# A nanobody against a Proteus monooxygenase

The nanobody covers a patch of the antibiotic biosynthesis monooxygenase from Proteus where helices run beside beta strands and a loop. Much of this surface is nonpolar, with charged side chains scattered among and around it.

Target sequence: MIKVIAEDFIKSGSIETVLPLYQELVKASQQEALCISYDLFVDEKDPGHFIFIESWPNKEALDIHCNSEHFRRIIPMIKQYTKAESKITLVNSVFDKNID

Starting nanobody: EVQLVESGGGLVQPGRSLTLSCAASGFTVSDYIMTWYRQAPGKQRELVAFIFGEDIMYADSVKGRFTISRDNAKNSIYLQMNSLRPEDTALYYCAAALSWRFFYVGGGQYWGQGTQVTVSS

In silico complex, binder last:
Amino acid sequence: MIKVIAEDFIKSGSIETVLPLYQELVKASQQEALCISYDLFVDEKDPGHFIFIESWPNKEALDIHCNSEHFRRIIPMIKQYTKAESKITLVNSVFDKNID
Amino acid sequence: EVQLVESGGGLVQPGRSLTLSCAASGFTVSDYIMTWYRQAPGKQRELVAFIFGEDIMYADSVKGRFTISRDNAKNSIYLQMNSLRPEDTALYYCAAALSWRFFYVGGGQYWGQGTQVTVSS
Repeated sequence: MIKVIAEDFIKSGSIETVLPLYQELVKASQQEALCISYDLFVDEKDPGHFIFIESWPNKEALDIHCNSEHFRRIIPMIKQYTKAESKITLVNSVFDKNID
Repeated sequence: EVQLVESGGGLVQPGRSLTLSCAASGFTVSDYIMTWYRQAPGKQRELVAFIFGEDIMYADSVKGRFTISRDNAKNSIYLQMNSLRPEDTALYYCAAALSWRFFYVGGGQYWGQGTQVTVSS
């Protein structure tokens, strides 16, 4: 299992515009057969700093997600409104690796 | 030895047209998400258009005026820019991303040096 932290930095004037796009992306992503979890949060200190926290079985499932119809359609629509480059960090648990 | 080489930039009057070219070597353009970006001085880089397979997208600011295309035989992409405006003045880059994940984070694994387009009267 891999955990993914993906961060978008949205222009302050565009937040209302991107919210419906994010809502559709989250809903469709949660319905993917390989999706363990897919949730969107916002930075308490920056309303344009959106943070995805995702769980996938492996990198191949993440790549399937990134090739999905909803990703390929929606992500470019959101990119028009970013104020900085997005980030992805793939993370592993430090302590709880041996217990289901 | 991957290279992307942009050409076709120049100084033009408002309302005129230009065609930019991006010639690739070291990889096959049809295997990559190929993107035109532009950056004006003091501004952030912005997406202009991309092409991958049959997927094409334009930024709202250029839709209807610009056309992206691919020529697999020449291993190149093009940007036809019509009805140019002063706000189109920028350094234009092409970029290549092997995956949609890489496209998401920065727009490309490989970048050209850029070609300058200046629109002024």

The binder's CDR3 loop puts Trp100, Arg101 and Phe103 against the helices, Tyr104 between helix and strands, and Val105 on a strand. CDR2 meets target Arg72, Pro76 and Gln80, while the framework reaches target Lys83 and Glu85.

Nothing here is measured in a laboratory: a prediction model supplies every structure and judges every effect. All substitutions are in the binder, and each variant is built from and compared with the best design so far.

## CDR3 across the strands and helices

What follows from changing valine 105 to alanine?

Prediction: The modelled interaction gets stronger, and alanine is carried forward. Valine touches target Lys87 and Ile88, whereas alanine touches only Ile88, and binder Leu47 now reaches target Lys79. A smaller side chain may let the nanobody settle more comfortably.

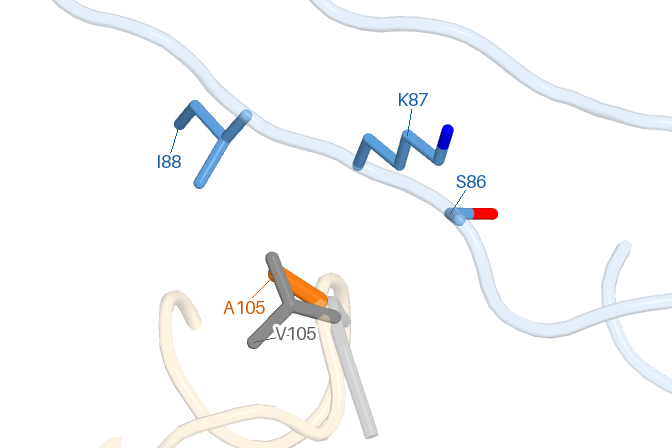
Valine 105 to alanine is shown by target Lys87 and Ile88, with the old side chain gray, the new orange and the target blue. Each close-up shows one of several predicted models, with close polar atoms joined by dashes; the text goes by what most predictions agree on, which may be fewer bonds.

What happens with alanine 59 to asparagine, tryptophan 100 to lysine and phenylalanine 103 to methionine?

Prediction: The variant is far less likely to bind, by the model, and is dropped. It cannot be placed reliably, so its contacts are unknown. Removing the rings that cover target Phe71, Arg72, Pro76 and Lys79 is a plausible cause, but no substitution is isolated.

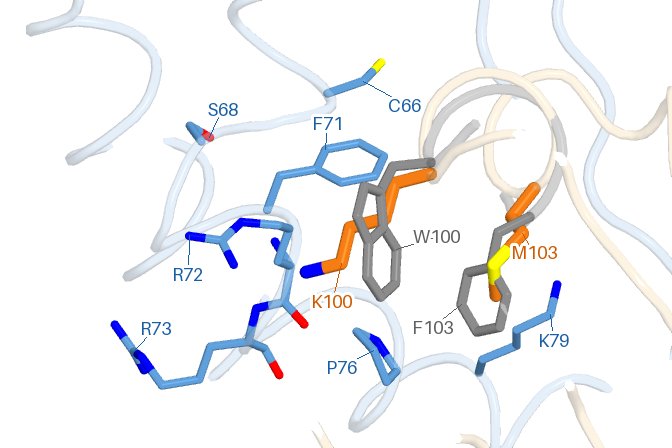
Tryptophan 100 to lysine and phenylalanine 103 to methionine are overlaid on the earlier pose, near target Phe71 and Pro76.

How does tyrosine 104 to asparagine fare?

Prediction: It scores far below the best design so far, so tyrosine stays. Tyrosine lies against target Ala6, Phe71, Ile75, Ser86 and Ile88 and hydrogen-bonds to Asp8. Asparagine keeps only Phe71 of these and, despite bonding to target Lys79, seems too short to fill the pocket.

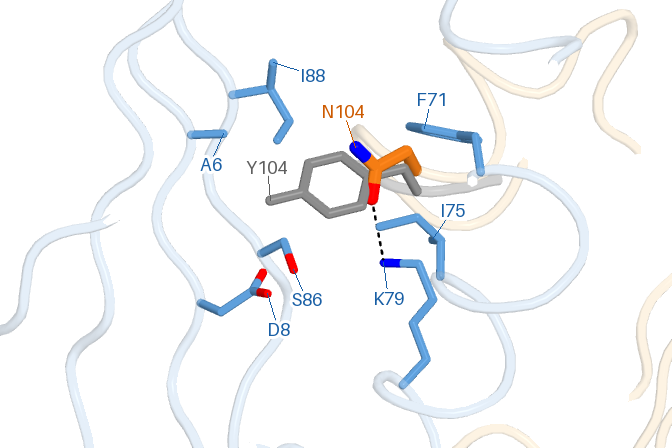
Tyrosine 104 to asparagine appears among target Asp8, Phe71 and Lys79.

What about alanine 59 to threonine, leucine 98 to serine and phenylalanine 103 to tryptophan?

Prediction: Together they are predicted to strengthen binding, and all are kept. Position 59 still only grazes target Gln80, and position 98 has no lasting contact. Tryptophan, like phenylalanine, covers target Pro76 and Lys79, though a backbone hydrogen bond to Lys79 goes. Its broader ring may help, but the credit belongs to the set.

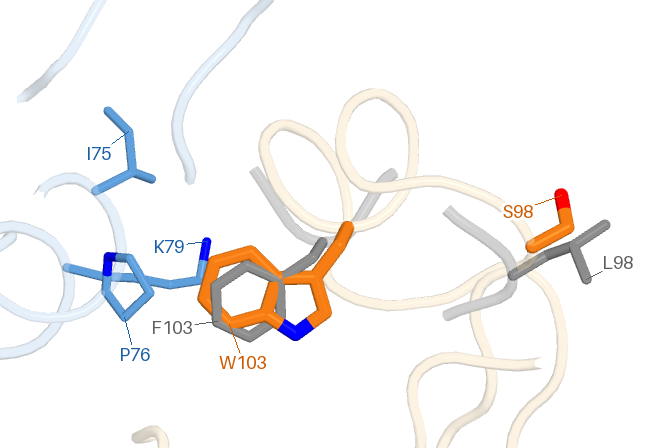
Phenylalanine 103 to tryptophan and leucine 98 to serine are drawn with target Pro76 and Lys79.

What is the effect of tryptophan 103 to tyrosine?

Prediction: The modelled interaction gets much weaker, and tryptophan remains. Both rings touch target Pro76 and Lys79, so the contacts do not explain the difference.

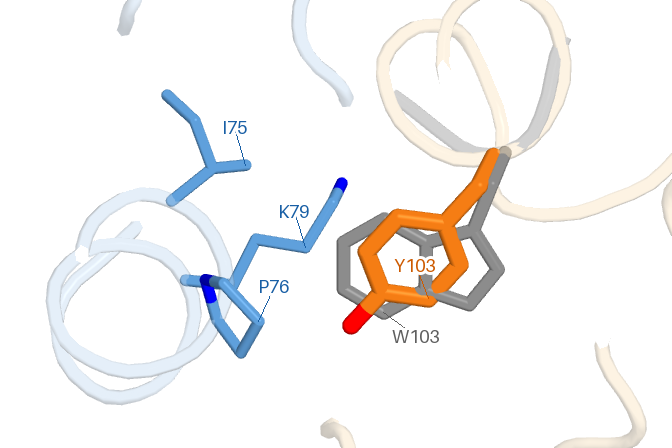
Tryptophan 103 to tyrosine is seen beside target Pro76 and Lys79.

## CDR2 and CDR3 along the helices

What does phenylalanine 50 to glutamate do?

Prediction: It is predicted to be very damaging and is discarded. Phenylalanine rests on target Pro76, while glutamate finds no stable partner. Aromatic rings stack well on proline, and a charged group is probably a poor replacement.

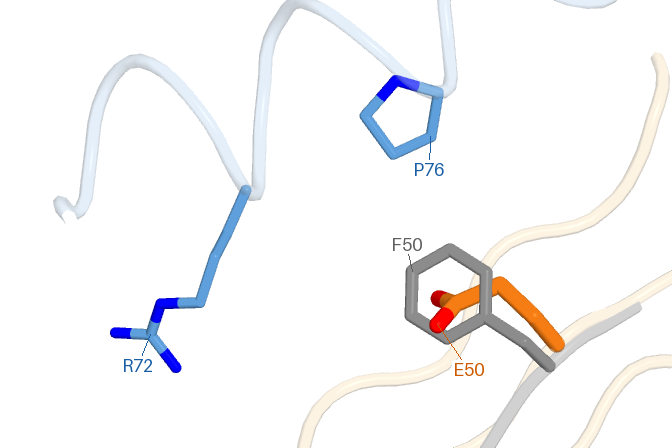
Phenylalanine 50 to glutamate appears near target Arg72 and Pro76.

How does the model respond to serine 99 to tyrosine?

Prediction: The variant scores far lower, so serine stays. Serine has no persistent target contact, and the variant has no trustworthy placement. A bulky ring might distort CDR3, but contacts cannot confirm this.

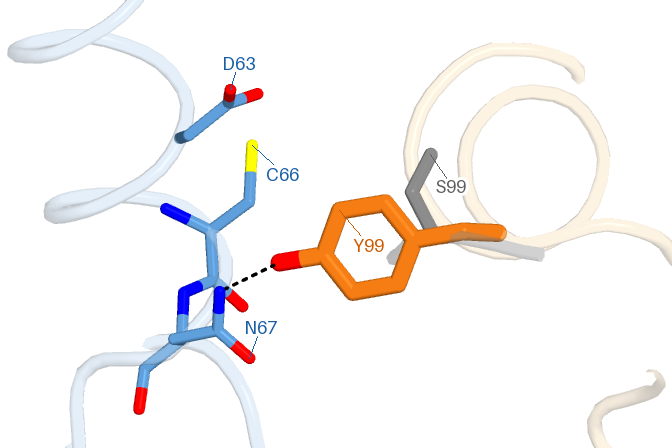
Serine 99 to tyrosine is drawn with target Asp63, Cys66 and Asn67.

What comes of methionine 57 to phenylalanine, phenylalanine 102 to valine and alanine 105 to leucine?

Prediction: The set scores about the same and is not adopted. Position 57 still touches target Pro76, and position 102 still lacks a regular partner. Leucine adds target Leu90, but binder Tyr104 loses target Ala6 and its hydrogen bond to Asp8. Gains and losses may cancel.

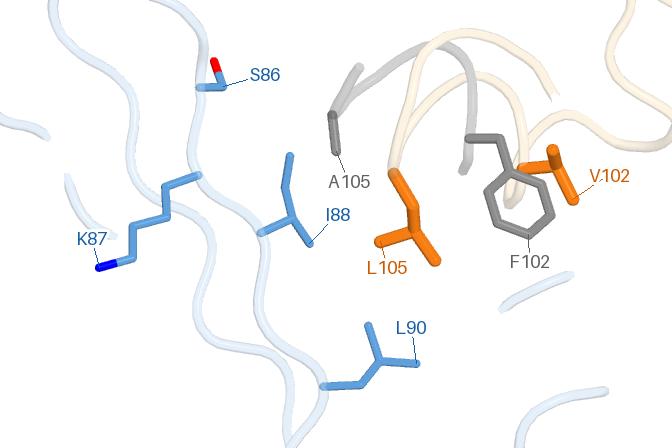
Alanine 105 to leucine and phenylalanine 102 to valine are shown with target Ile88 and Leu90.

Where does arginine 101 to tyrosine rank?

Prediction: It is predicted to be tolerated, with no clear gain, so arginine remains. Tyrosine gives up the salt bridge to target Asp63 but keeps Leu62, Cys66 and Ile88, suggesting that nonpolar contact can suffice here.

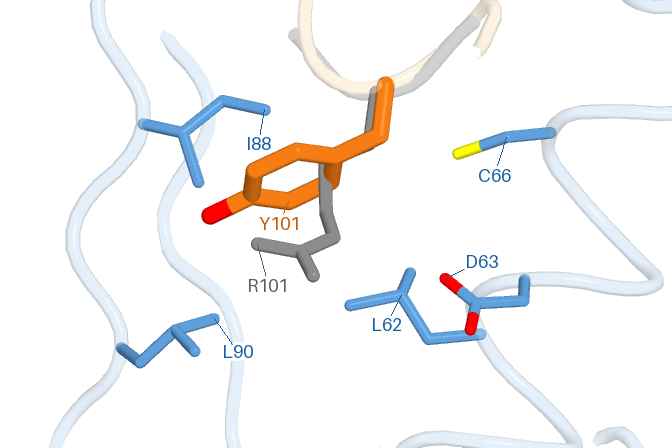
Arginine 101 to tyrosine appears beside target Leu62, Asp63 and Ile88.

What does methionine 57 to phenylalanine do alone?

Prediction: The variant is more likely to bind, by the model, and becomes the best design so far. Methionine touches only target Pro76, while the ring also spans Met77 and Gln80, and binder Gln44 gains a hydrogen bond to the backbone of target Thr82. Wider coverage of the helix probably helps.

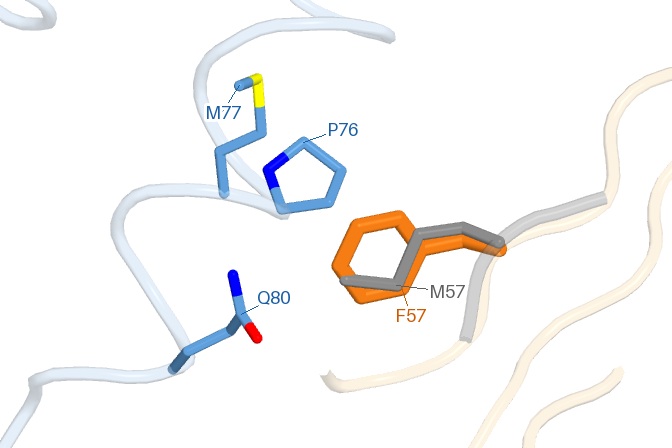
Methionine 57 to phenylalanine is seen by target Pro76, Met77 and Gln80.

## The pocket between helix and strands

What results from arginine 101 to lysine, tyrosine 104 to tryptophan and alanine 105 to glutamine?

Prediction: The combination is predicted to weaken binding and is dropped. Lysine keeps the salt bridge to target Asp63 but loses Ile88, which glutamine only brushes. Tryptophan lacks tyrosine's hydrogen bonds to target Asp8 and Lys79. Any of these losses could contribute.

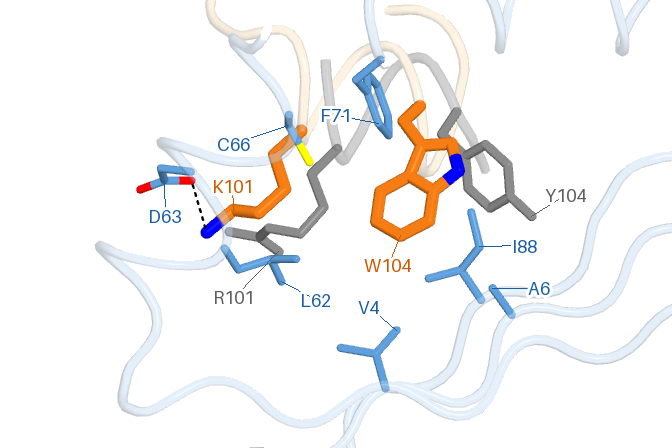
Tyrosine 104 to tryptophan and arginine 101 to lysine appear with target Asp63, Phe71 and Ile88.

How does tyrosine 104 to histidine compare?

Prediction: It scores below the best design so far and is set aside. Histidine retains target Phe71, Ile75 and Ile88 but loses Ala6, Ser86 and the bonds to Asp8 and Lys79. The smaller ring apparently fills only part of the pocket.

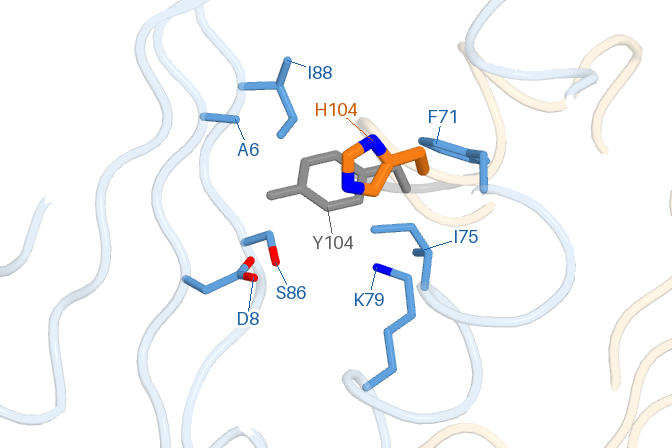
Tyrosine 104 to histidine is drawn among target Asp8, Phe71 and Ile75.

And tyrosine 104 to lysine?

Prediction: The modelled interaction gets much weaker, and tyrosine stays. Lysine touches the same residues as histidine and forms no salt bridge with target Asp8. The larger penalty may reflect placing a flexible, charged chain between nonpolar walls.

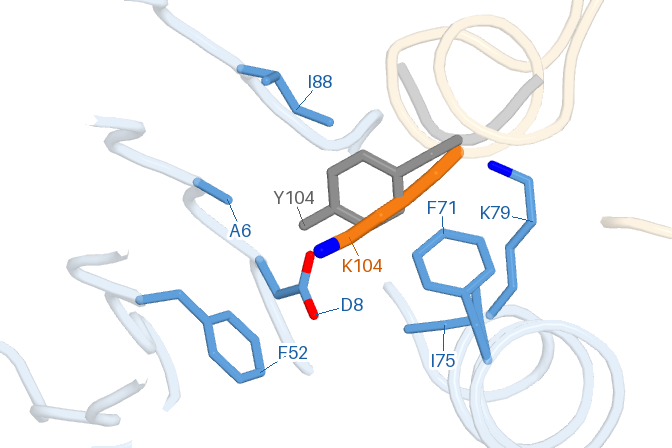
Tyrosine 104 to lysine is shown with target Asp8, Phe71 and Ile88.

What follows from arginine 101 to tryptophan?

Prediction: It is predicted to weaken binding greatly, so arginine stays. Tryptophan adds target Leu90 and loses the Asp63 salt bridge. Since tyrosine loses that bridge harmlessly, crowding is the likelier cause: binder Trp100 loses target Phe71, and binder Tyr104 sits less snugly against target Asp8.

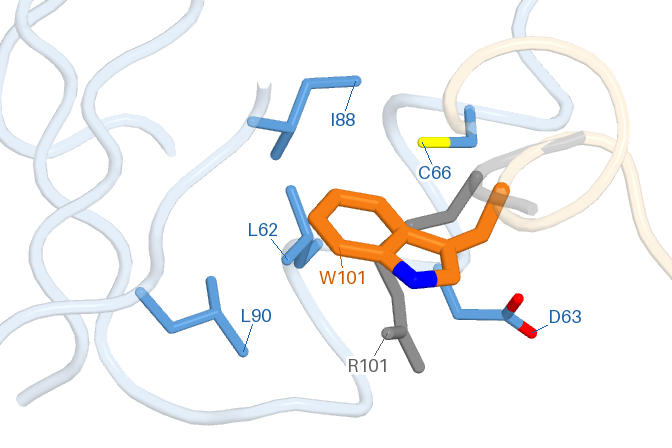
Arginine 101 to tryptophan appears near target Asp63, Ile88 and Leu90.

## The pocket and the edges of the patch

What happens with aspartate 55 to methionine?

Prediction: The variant scores about level, and aspartate is retained. A salt bridge with target Arg72 gives way to packing against the same residue, so the charge pair appears replaceable.

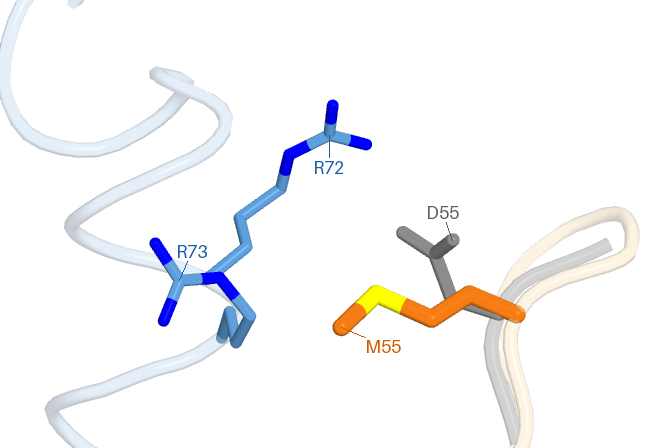
Aspartate 55 to methionine is seen beside target Arg72 and Arg73.

How do aspartate 55 to glutamate, tyrosine 104 to arginine and alanine 105 to serine fare together?

Prediction: The variant is less likely to bind, by the model, and is not kept. Glutamate still pairs with target Arg72, and serine still touches target Ile88. Arginine finds a salt bridge to target Glu54 but loses tyrosine's hydrogen bonds, possibly a poor trade, though its effect is not isolated.

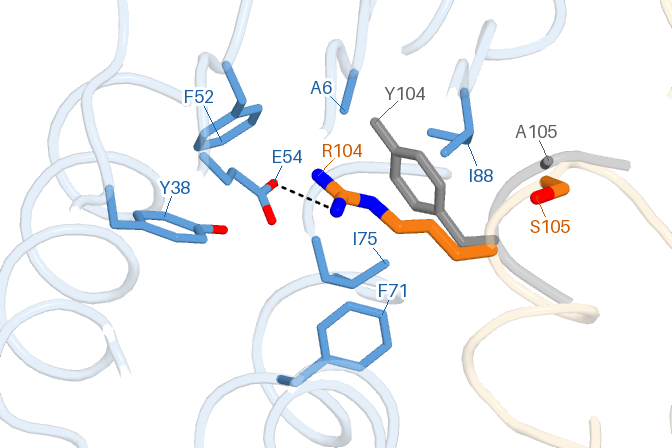
Tyrosine 104 to arginine and alanine 105 to serine are drawn with target Glu54, Phe71 and Ile88.

What does alanine 105 to leucine do alone?

Prediction: The modelled interaction gets weaker, and alanine stays. Leucine adds target Leu90 and the framework gains contacts, but binder Trp100, Arg101 and Tyr104 lose target Phe71, Ile88 and Ala6, respectively. As with valine, extra bulk may hinder how the nanobody sits.

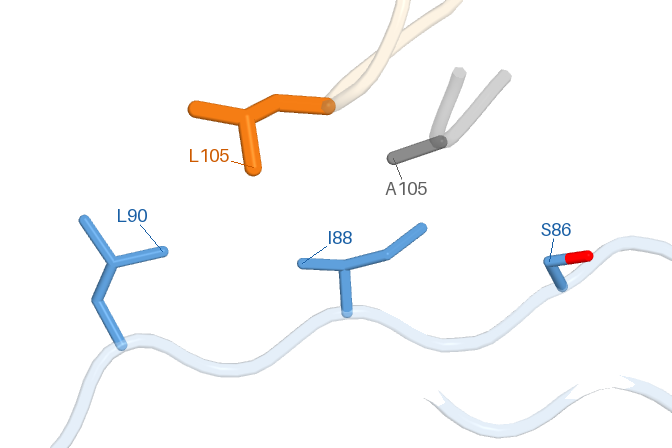
Alanine 105 to leucine appears by target Ile88 and Leu90.

What about glycine 53 to aspartate, aspartate 55 to methionine and alanine 105 to glutamate?

Prediction: The set is predicted to be damaging and is discarded. Position 53 makes no sustained contact, methionine leans on target Arg72, and glutamate touches target Ile88, while binder Trp100 loses target Phe71. Methionine alone is tolerated, which points toward the other substitutions or their combination.

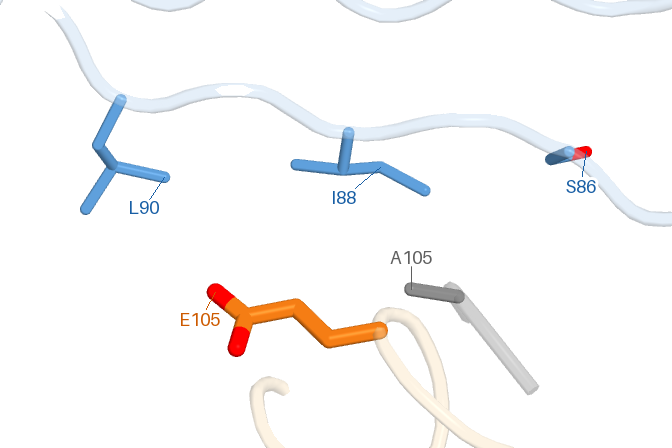
Alanine 105 to glutamate is shown near target Ser86, Ile88 and Leu90.

What results from aspartate 55 to arginine, tyrosine 104 to alanine and alanine 105 to isoleucine?

Prediction: The variant scores far below the best design so far and is dropped. Arginine trades the salt bridge with target Arg72 for packing and a bond to its backbone. Isoleucine keeps target Ile88, and alanine reaches only target Phe71. An emptied pocket is a likely contributor, though the effects cannot be separated.

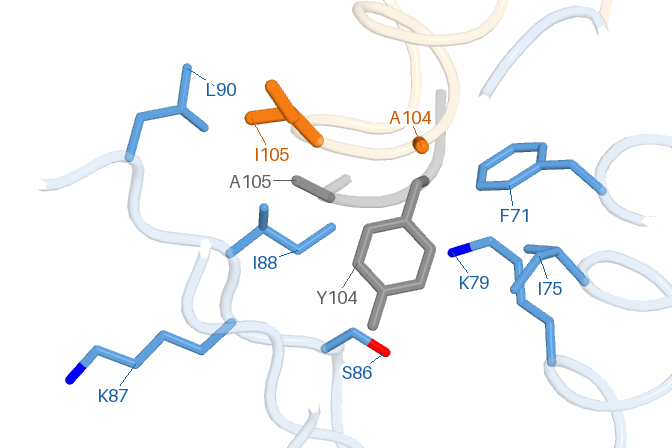
Tyrosine 104 to alanine and alanine 105 to isoleucine appear with target Phe71 and Ile88.

## The whole interface

The best design overall carries methionine 57 to phenylalanine, alanine 59 to threonine, leucine 98 to serine, phenylalanine 103 to tryptophan and valine 105 to alanine. It scores far above the start, and its interface is modelled with confidence.

Final nanobody: EVQLVESGGGLVQPGRSLTLSCAASGFTVSDYIMTWYRQAPGKQRELVAFIFGEDIFYTDSVKGRFTISRDNAKNSIYLQMNSLRPEDTALYYCAAASSWRFWYAGGGQYWGQGTQVTVSS

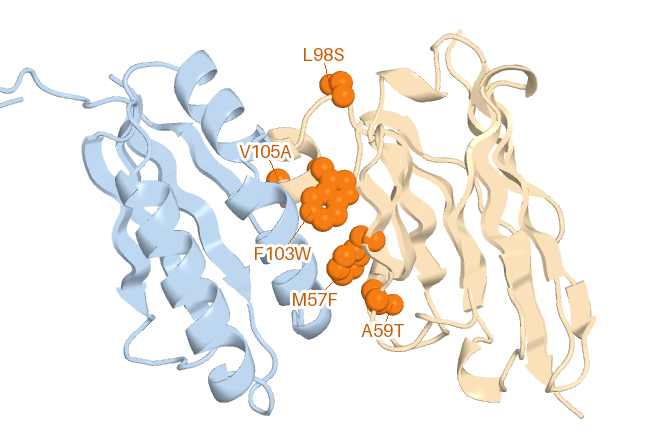
The final complex shows the target in pale blue and the binder in pale orange, with side chains that differ from the start as orange spheres.

The predictions favor an aromatic core. Binder Tyr104 fills the pocket and hydrogen-bonds to target Asp8, and every variant replacing it scores lower. Binder Phe50, Phe57 and Trp103 gather around target Pro76, and binder Trp100 covers target Phe71 and Arg72, although it is never changed alone.

Around that core, the model prefers a small alanine at 105, and accepts arginine or tyrosine at 101 and aspartate or methionine at 55, so either salt bridge can be exchanged for packing. It disfavors charge at 50 or 104, tyrosine at 99 or 103, tryptophan at 101, and bulk at 105, where reaching more of the target can cost neighboring residues their contacts.